Nanobody swaps against the Xre/MbcA/ParS toxin-binding domain protein from Hyphomicrobiales

The target is an antitoxin Xre/MbcA/ParS toxin-binding domain-containing protein from Hyphomicrobiales, and the binder is a nanobody. Residues are numbered sequentially along each chain as shown, not by an antibody scheme.

Target: MFIIPQRTRRHRAEKNQPLTVEESDRAVRLVRVQTLAGDTFDVDKANIWLRRSLAELHGETPLAVAQTETGGRVVETILGKIACGAAA

Starting nanobody: QVKLEESGGGLVQAGGSLRLSCAASGRSFSSYALGWFRQTPGKERELVAAISRLGLFTHYADSVKGRFTISRDNAKSTVYLQMNSLKPEDTAVYYCAANDLEKGWDYWGPGTQVTVSS

The predicted pose of the binder on its target:
């Protein structure tokens, strides 16, 4: 027997609402990306890099690209290459 | 600033295992990416494995993937290379190296010989 979620109404407790699944996933992904950037650089350099426009990202910033799941994976791939000192 | 010294090399039969260690002295070991390179006479040094500052990323050459594992213990200022299923073509001098991600791979150990006999 399966329980099917009800989605027939919206909560309007705006100021104290818990995060949606999407908002929680984005927050966790952004923390993860910041943690990996700190592993790659130090914290100060990581914060600079996350806000820098990159040619690899067609002029976007790593922080903007990481707002999505797919973009987060691209940023993590770039970070891994840098973090291990390997251009190849 | 950081001094590196490898140990654990030697002679081993094909199919065998060795564990290399690289001890660092000096400051700020956790500020460096670490890597293992190897070189045979007459050839360029090649990157075998690398590990990020805190160990969240690793990289391996295709020729060693699945057989070699890099790890680090920042509390002990040591990086390791576990080498399993060794082949004669793994015979080389193995070097530990450190990269501060600004100057590249600027710090090197003296190297340790690994010889794999058939």
């Amino acid at each position: 027997m399966f329980i099917i979620p009800q989605r027939t109404r919206r909560h309007r407790a705006e100021k104290n609402q818990p995060l949606t699944v999407e908002e929680s996933d984005r927050a966790v992904r952004l923390v993860r990306v910041q943690t990996l950037a700190g592993d790659t650089f130090d914290v100060d350099k990581a914060n600079i890099w996350l806000r820098r426009s990159l040619a690899e990202l067609h002029g976007e910033t790593p922080l903007a690209v990481a707002q999505t799941e797919t973009g987060g994976r691209v940023v993590e791939t770039i970070l891994g290459k840098i973090a291990c000192g390997a251009a190849a | 600033q950081v001094k590196l010294e490898e140990s654990g090399g030697g002679l081993v039969q094909a199919g065998g295992s060795l564990r290399l260690s690289c001890a660092a002295s000096g400051r700020s070991f956790s500020s460096y990416a670490l890597g293992w390179f190897r070189q045979t006479p007459g050839k360029e040094r090649e990157l075998v494995a690398a590990i990020s500052r805190l160990g969240l990323f690793t990289h391996y050459a295709d020729s060693v993937k699945g057989r070699f594992t890099i790890s680090r213990d920042n509390a002990k200022s040591t990086v390791y290379l576990q080498m399993n299923s060794l082949k004669p073509e793994d015979t080389a001098v193995y070097y530990c190296a450190a990269n501060d991600l600004e100057k590249g791979w600027d710090y090197w150990g003296p190297g340790t010989q690994v010889t794999v006999s058939s």

The structures and the binding outcomes described here all come from a structure prediction model; none was measured in a laboratory.

The first round makes the swap Leu54Arg, in the nanobody's second binding loop, CDR2. The variant ranks about level with the starting design, which therefore stays as the incumbent. Leu54 lies against the target's Asp39 and hydrogen-bonds to it through its own backbone, and Arg54 does both as well. An arginine beside an aspartate might be expected to add a salt bridge, but none is modelled, which may be why the swap changes so little. Elsewhere, the binder's Leu101 gains a contact with target Ala83, while Trp105 loses its packing on Gly85.

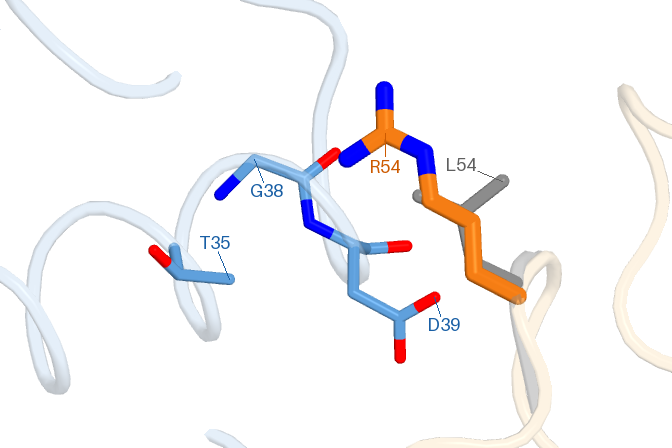
Leu54Arg, with the old side chain in gray, the new one in orange and target residues Thr35, Gly38 and Asp39 in blue. Each close-up shows one of several predicted models, with close polar atoms joined by dashes; the text counts only contacts that most of the models share.

The second round tries Ala33Tyr, in CDR1. It is a far poorer predicted binder than the incumbent and is dropped. Ala33 makes only slight contact with the target's Ala83, and with tyrosine in its place the model no longer settles on a confident placement of the nanobody. A likely reason is size: a bulky aromatic ring replaces a single methyl group where the two proteins already sit close.

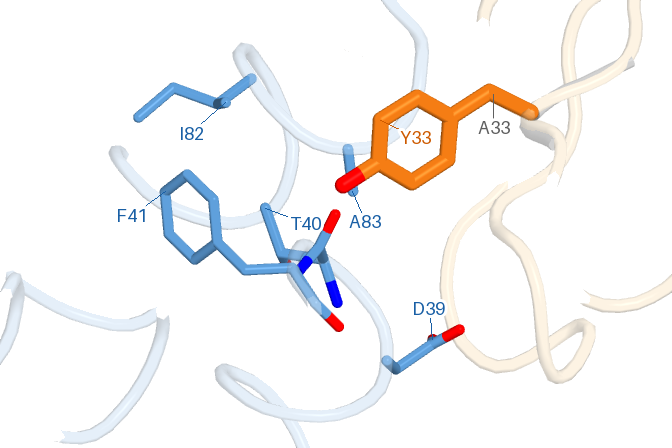
Ala33Tyr, with the variant laid onto the earlier design's pose, near target residues Asp39, Thr40, Phe41, Ile82 and Ala83.

Round three turns to CDR2 with Ser52Asn. Computed binding goes down by a wide margin, and the serine stays. Ser52 hydrogen-bonds to the target's Asp39 and rests against Ala83; with Asn52, no reliable interface is predicted. Asparagine can also form hydrogen bonds, so polarity alone does not account for the loss. Its larger side chain may simply fit poorly.

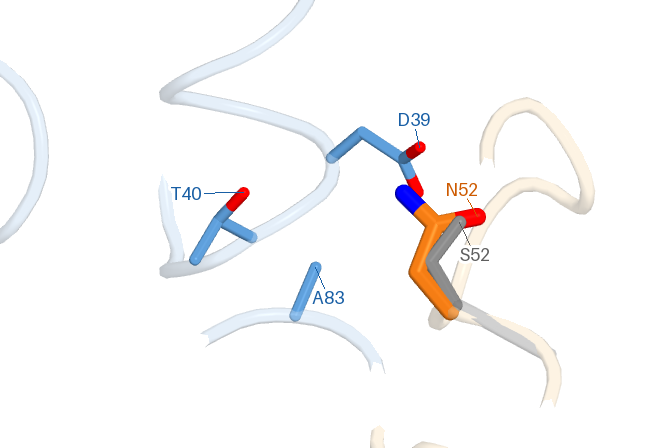
Ser52Asn, with the variant laid onto the earlier design's pose, near target residues Asp39, Thr40 and Ala83.

The fourth round keeps to the same position with Ser52Thr. This variant, too, scores far below the incumbent, and Ser52 is retained. Threonine has the same hydroxyl group as serine plus one extra methyl, yet the predicted contacts with Asp39 and Ala83 are not confidently recovered. Since both replacements are larger than serine, the inference is that this spot has little room to spare.

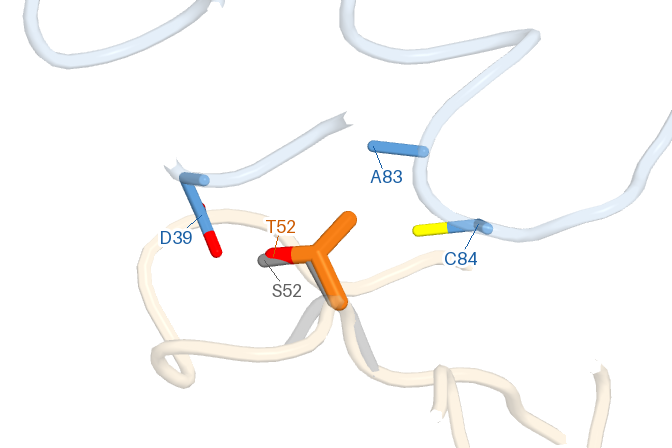
Ser52Thr, with the variant laid onto the earlier design's pose, near target residues Asp39, Ala83 and Cys84.

In round five the swap is Phe57Ser, again in CDR2. It ranks worse than the incumbent and is not carried forward. Phe57 spreads over target residues Leu36, Leu79, Gly80 and Ala83, a largely nonpolar patch. Ser57 leaves the model without a dependable pose, probably because so short a side chain cannot cover the same surface.

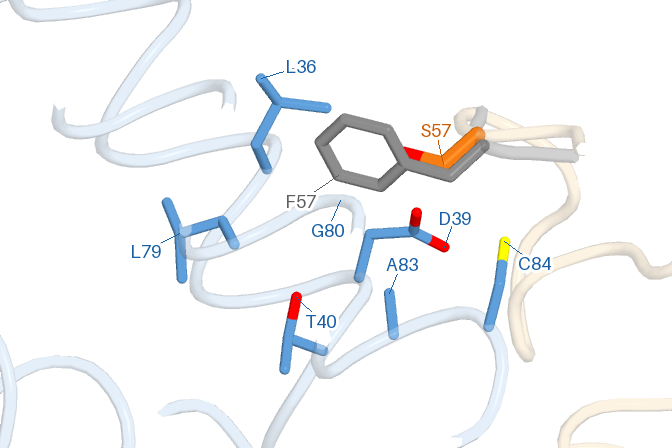
Phe57Ser, near target residues Leu36, Asp39, Thr40, Leu79, Gly80, Ala83 and Cys84.

Round six makes the swap Arg53Trp, also in CDR2. It is predicted to impair binding severely, so Arg53 remains. The arginine side chain hydrogen-bonds to the target's backbone at Gly38 and Phe41, while the residue's own backbone bonds to Asp39. With Trp53 the predicted placement becomes unreliable. Tryptophan is large but carries no positive charge, and that may suit it badly to a place beside Asp39 and Asp42.

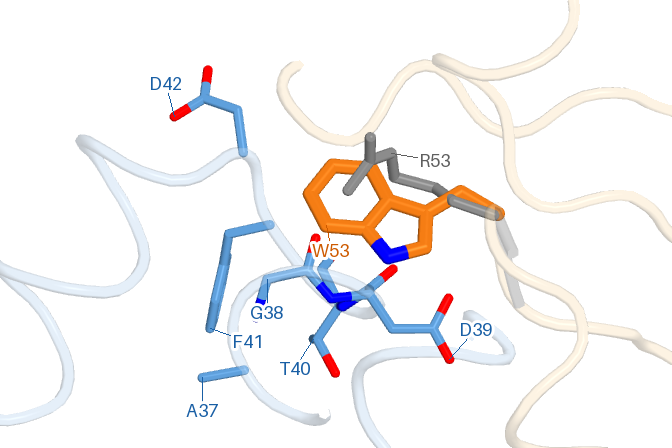
Arg53Trp, with the variant laid onto the earlier design's pose, near target residues Ala37, Gly38, Asp39, Thr40, Phe41 and Asp42.

Round seven tests Arg53Val at the same site. The variant ranks far worse than the incumbent, and the arginine is kept again. Valine is short and nonpolar, so its side chain cannot replace the hydrogen bonds Arg53 makes to Gly38 and Phe41, which plausibly explains why no trustworthy complex emerges.

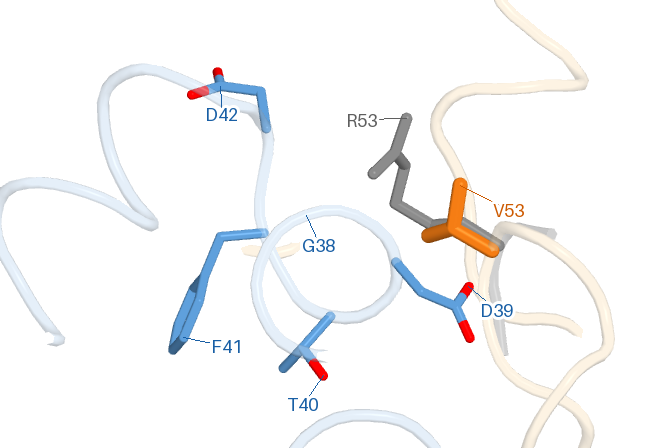
Arg53Val, with the variant laid onto the earlier design's pose, near target residues Gly38, Asp39, Thr40, Phe41 and Asp42.

Round eight puts another residue there, Arg53Lys. It ranks better than the starting design and becomes the incumbent. Lys53 keeps its backbone hydrogen bond to Asp39 and its side-chain bond to the backbone of Phe41, but gives up the one to Gly38. Leu101, in CDR3, now packs on Ala83. Lysine preserves the length and positive charge of arginine, which may be why it is tolerated; the contacts do not clearly show why it should do better.

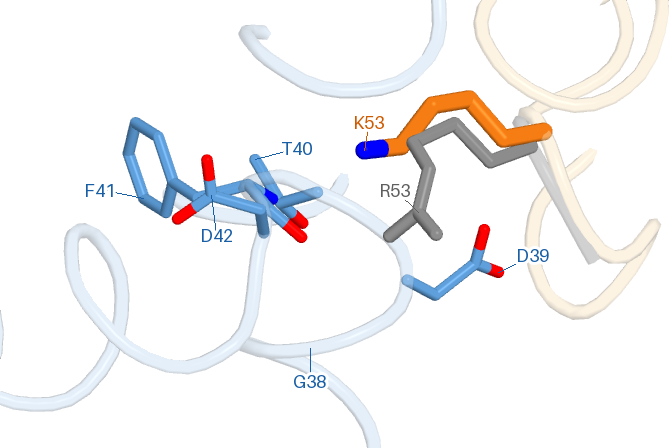
Arg53Lys, near target residues Gly38, Asp39, Thr40, Phe41 and Asp42.

The ninth round, built on the Lys53 design, makes the swap Leu101Gly in CDR3. Predicted binding falls far below the incumbent's, so Leu101 stays. In the incumbent this leucine rests on the target's Ala83. Glycine has no side chain to offer in exchange, and the model finds no convincing pose. Losing a greasy contact in the middle of CDR3 is the simplest explanation.

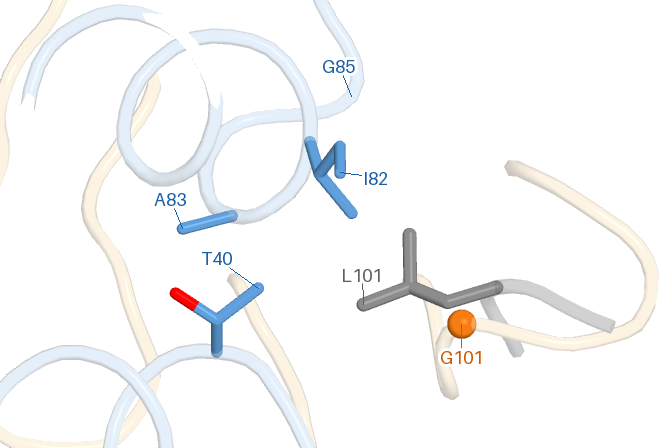
Leu101Gly, near target residues Thr40, Ile82, Ala83 and Gly85.

In round ten the swap is Gly55Val, in CDR2. The result is a far poorer predicted binder, and Gly55 is retained. The glycine has only a marginal contact with the target's Asp39, so there is little direct interaction to lose, yet confidence in the complex disappears. Valine's added bulk may disturb the loop that holds the neighboring contact residues, though the contacts themselves do not settle the matter.

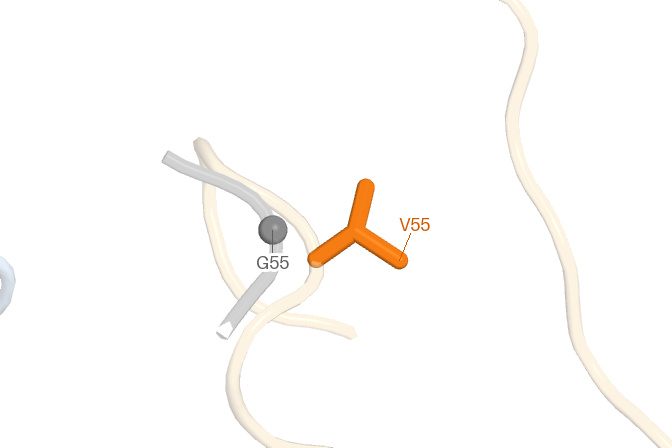
Gly55Val, with no target residue close enough to be drawn.

Round eleven tries Thr58Tyr, a little further along CDR2. It scores below the incumbent and is set aside. Thr58 only grazes the target's Cys84, and the larger Tyr58 comes with no well-defined binding pose. As at position 33, an added aromatic ring brings no predicted gain, perhaps because the space is limited.

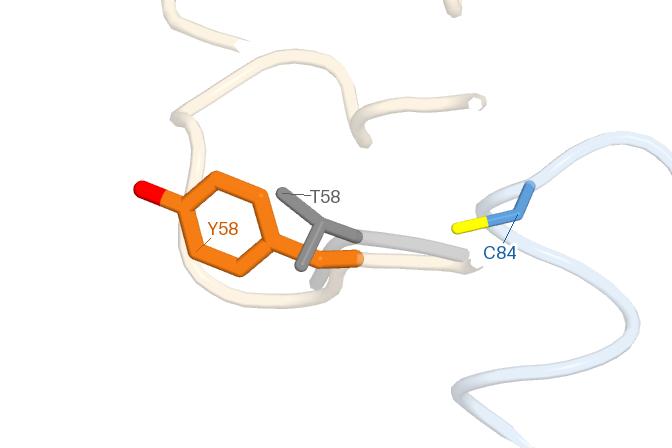
Thr58Tyr, near target residue Cys84.

Round twelve returns to position 53 with Lys53His. Computed binding drops steeply, and lysine remains in the incumbent. Lys53 bonds through its side chain to the backbone of Phe41 and through its own backbone to Asp39; with His53, neither contact is confidently placed. Histidine is shorter than lysine and often uncharged, so it may fail to supply what both lysine and arginine provide.

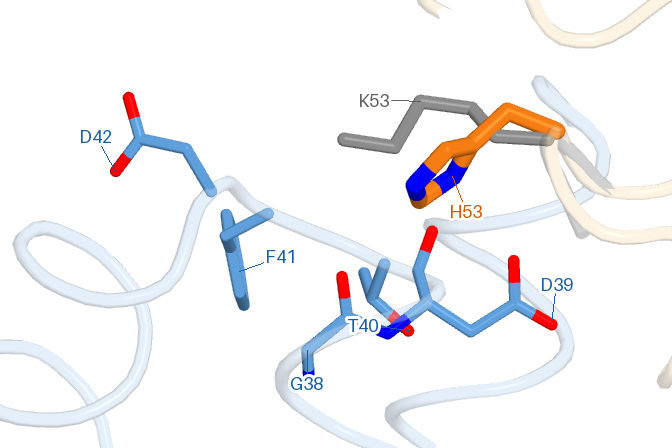
Lys53His, with the variant laid onto the earlier design's pose, near target residues Gly38, Asp39, Thr40, Phe41 and Asp42.

Round thirteen revisits position 57 with Phe57Gln. This variant ranks far better than the incumbent and replaces it, so the design now carries Lys53 and Gln57. Phenylalanine only packed, on Leu36, Leu79, Gly80 and Ala83. Gln57 still packs on Leu36 and Ala83, and its side chain also hydrogen-bonds to the backbone of Leu36 and Gly80 and to Asp39 and Thr40. In exchange, the backbone bonds from Lys53 and Leu56 to Asp39 disappear. Glutamine is probably favored because it is polar yet long enough to keep some packing, a combination that serine lacks.

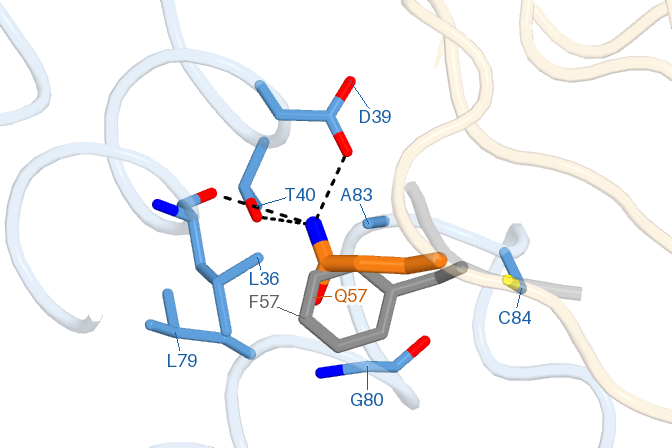
Phe57Gln, near target residues Leu36, Asp39, Thr40, Leu79, Gly80, Ala83 and Cys84.

The fourteenth round makes the swap His59Tyr, at the far end of CDR2. It ranks worse than the incumbent, and His59 stays. The histidine packs on the target's Cys84; Tyr59 keeps that contact and adds Ala86. On contacts alone the tyrosine looks at least as good, so they do not explain the decline.

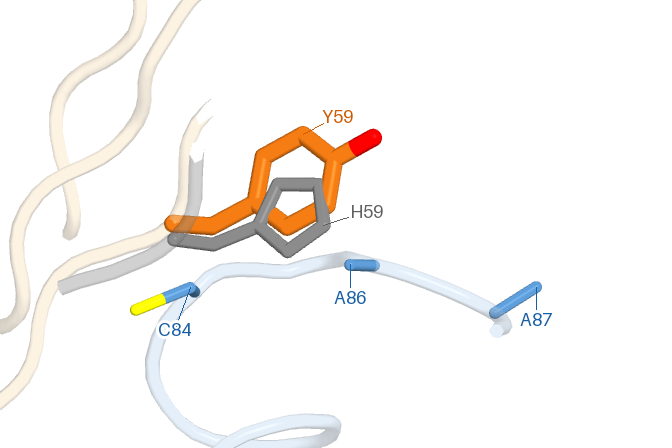
His59Tyr, near target residues Cys84, Ala86 and Ala87.

Round fifteen moves to CDR3 with Asn99Tyr. The swap is predicted to improve binding, and Tyr99 joins Lys53 and Gln57 in the incumbent. Asn99 sat at the edge of the target's Gly85, whereas Tyr99 packs firmly on it. Lys53 also gains packing on Asp39 and Leu101 on Phe41, while Ser52 loses its contact with Ala83. The broad aromatic ring probably covers the exposed glycine better than the small, polar asparagine did.

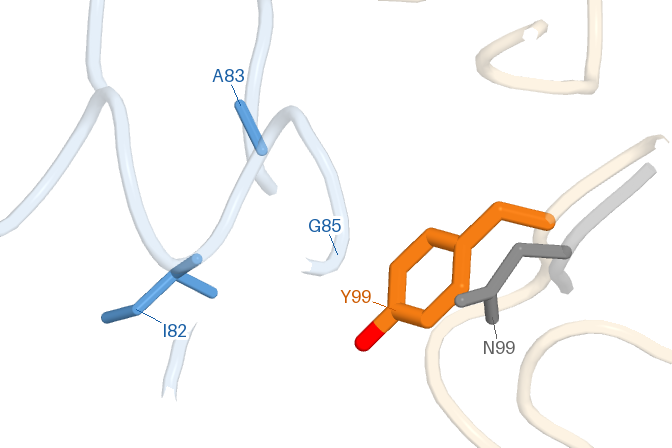
Asn99Tyr, near target residues Ile82, Ala83 and Gly85.

Round sixteen stays at this position with Tyr99Gln. The variant scores below the incumbent, and the tyrosine is kept. Gln99 exchanges packing on Gly85 for a side-chain hydrogen bond to that residue's backbone, and Gln57 loses its packing on Gly80. With both asparagine and glutamine ranking below tyrosine, an aromatic surface seems to matter more here than polarity.

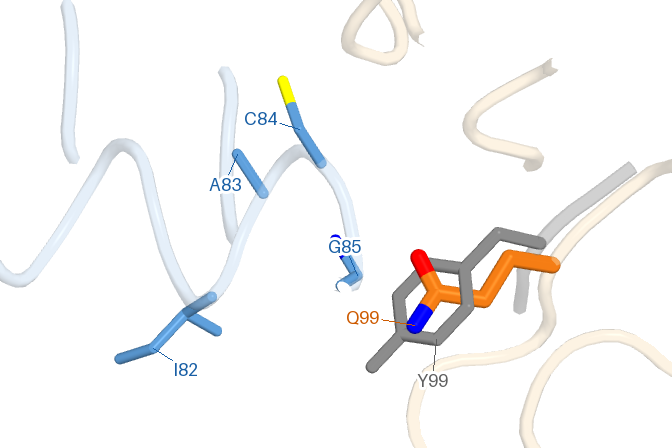
Tyr99Gln, near target residues Ile82, Ala83, Cys84 and Gly85.

Round seventeen repeats Leu54Arg, now alongside Lys53, Gln57 and Tyr99. Once more there is no real change in rank, and Leu54 is retained. As before, both side chains pack on the target's Asp39 and both residues bond to it through their backbones. The extra positive charge again brings no modelled salt bridge.

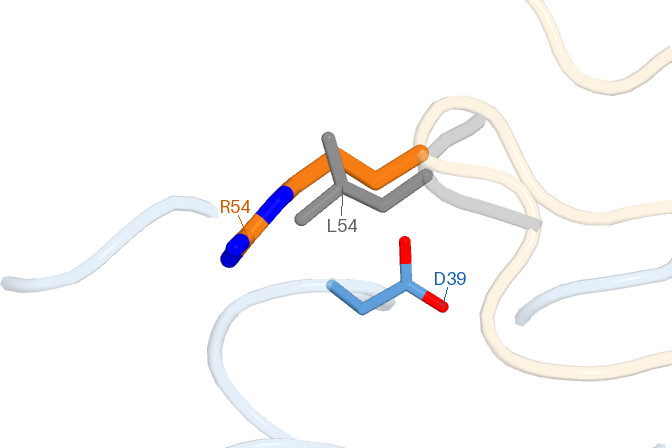
Leu54Arg in the later design, near target residue Asp39.

The best design overall is therefore the incumbent from round fifteen, which differs from the start by Arg53Lys, Phe57Gln and Asn99Tyr. It ranks far better than the starting nanobody, and its predicted interface is confident.

Final nanobody: QVKLEESGGGLVQAGGSLRLSCAASGRSFSSYALGWFRQTPGKERELVAAISKLGLQTHYADSVKGRFTISRDNAKSTVYLQMNSLKPEDTAVYYCAAYDLEKGWDYWGPGTQVTVSS

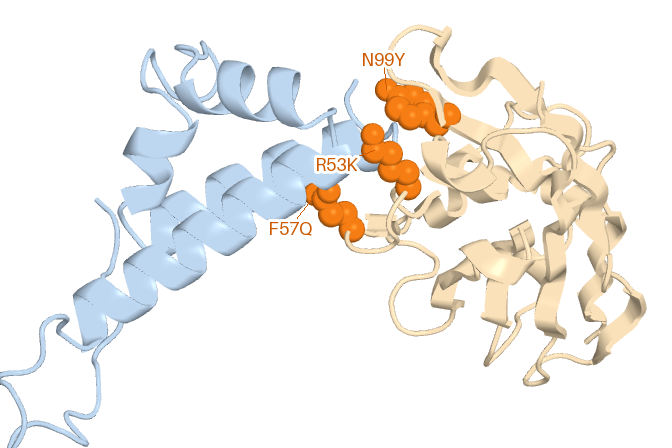
The whole final complex, with the target in pale blue, the nanobody in pale orange and the side chains that differ from the start as orange spheres.

What this target appears to want is a CDR2 that combines polar reach with close packing, supported by CDR3. The predictions favor a long, positively charged side chain at position 53, lysine ahead of arginine, to reach the backbone of Phe41; tryptophan, valine and histidine all fare far worse. At position 57 they favor glutamine, which can both pack and hydrogen-bond around Leu36, Asp39, Thr40 and Gly80. Phenylalanine can only pack there, and serine is too short.

In CDR3, position 99 favors tyrosine against Gly85 over either asparagine or glutamine. Position 101 needs more than glycine, and its leucine meets Phe41 in the final model. Trp105, which packs on Gly85 and bonds to its backbone, is also part of the final interface, but no swap tests it.

The predictions advise against added bulk at Ala33, Ser52, Gly55 and Thr58, where every larger residue tried ranks lower. His59 is better left alone than changed to tyrosine, for reasons the contacts leave open. Position 54 is more forgiving, since leucine and arginine rank about equally in both backgrounds. The broader lesson is that the number of contacts is a poor guide by itself: what the predictions reward is a side chain whose size, charge and polarity suit its particular place on the target.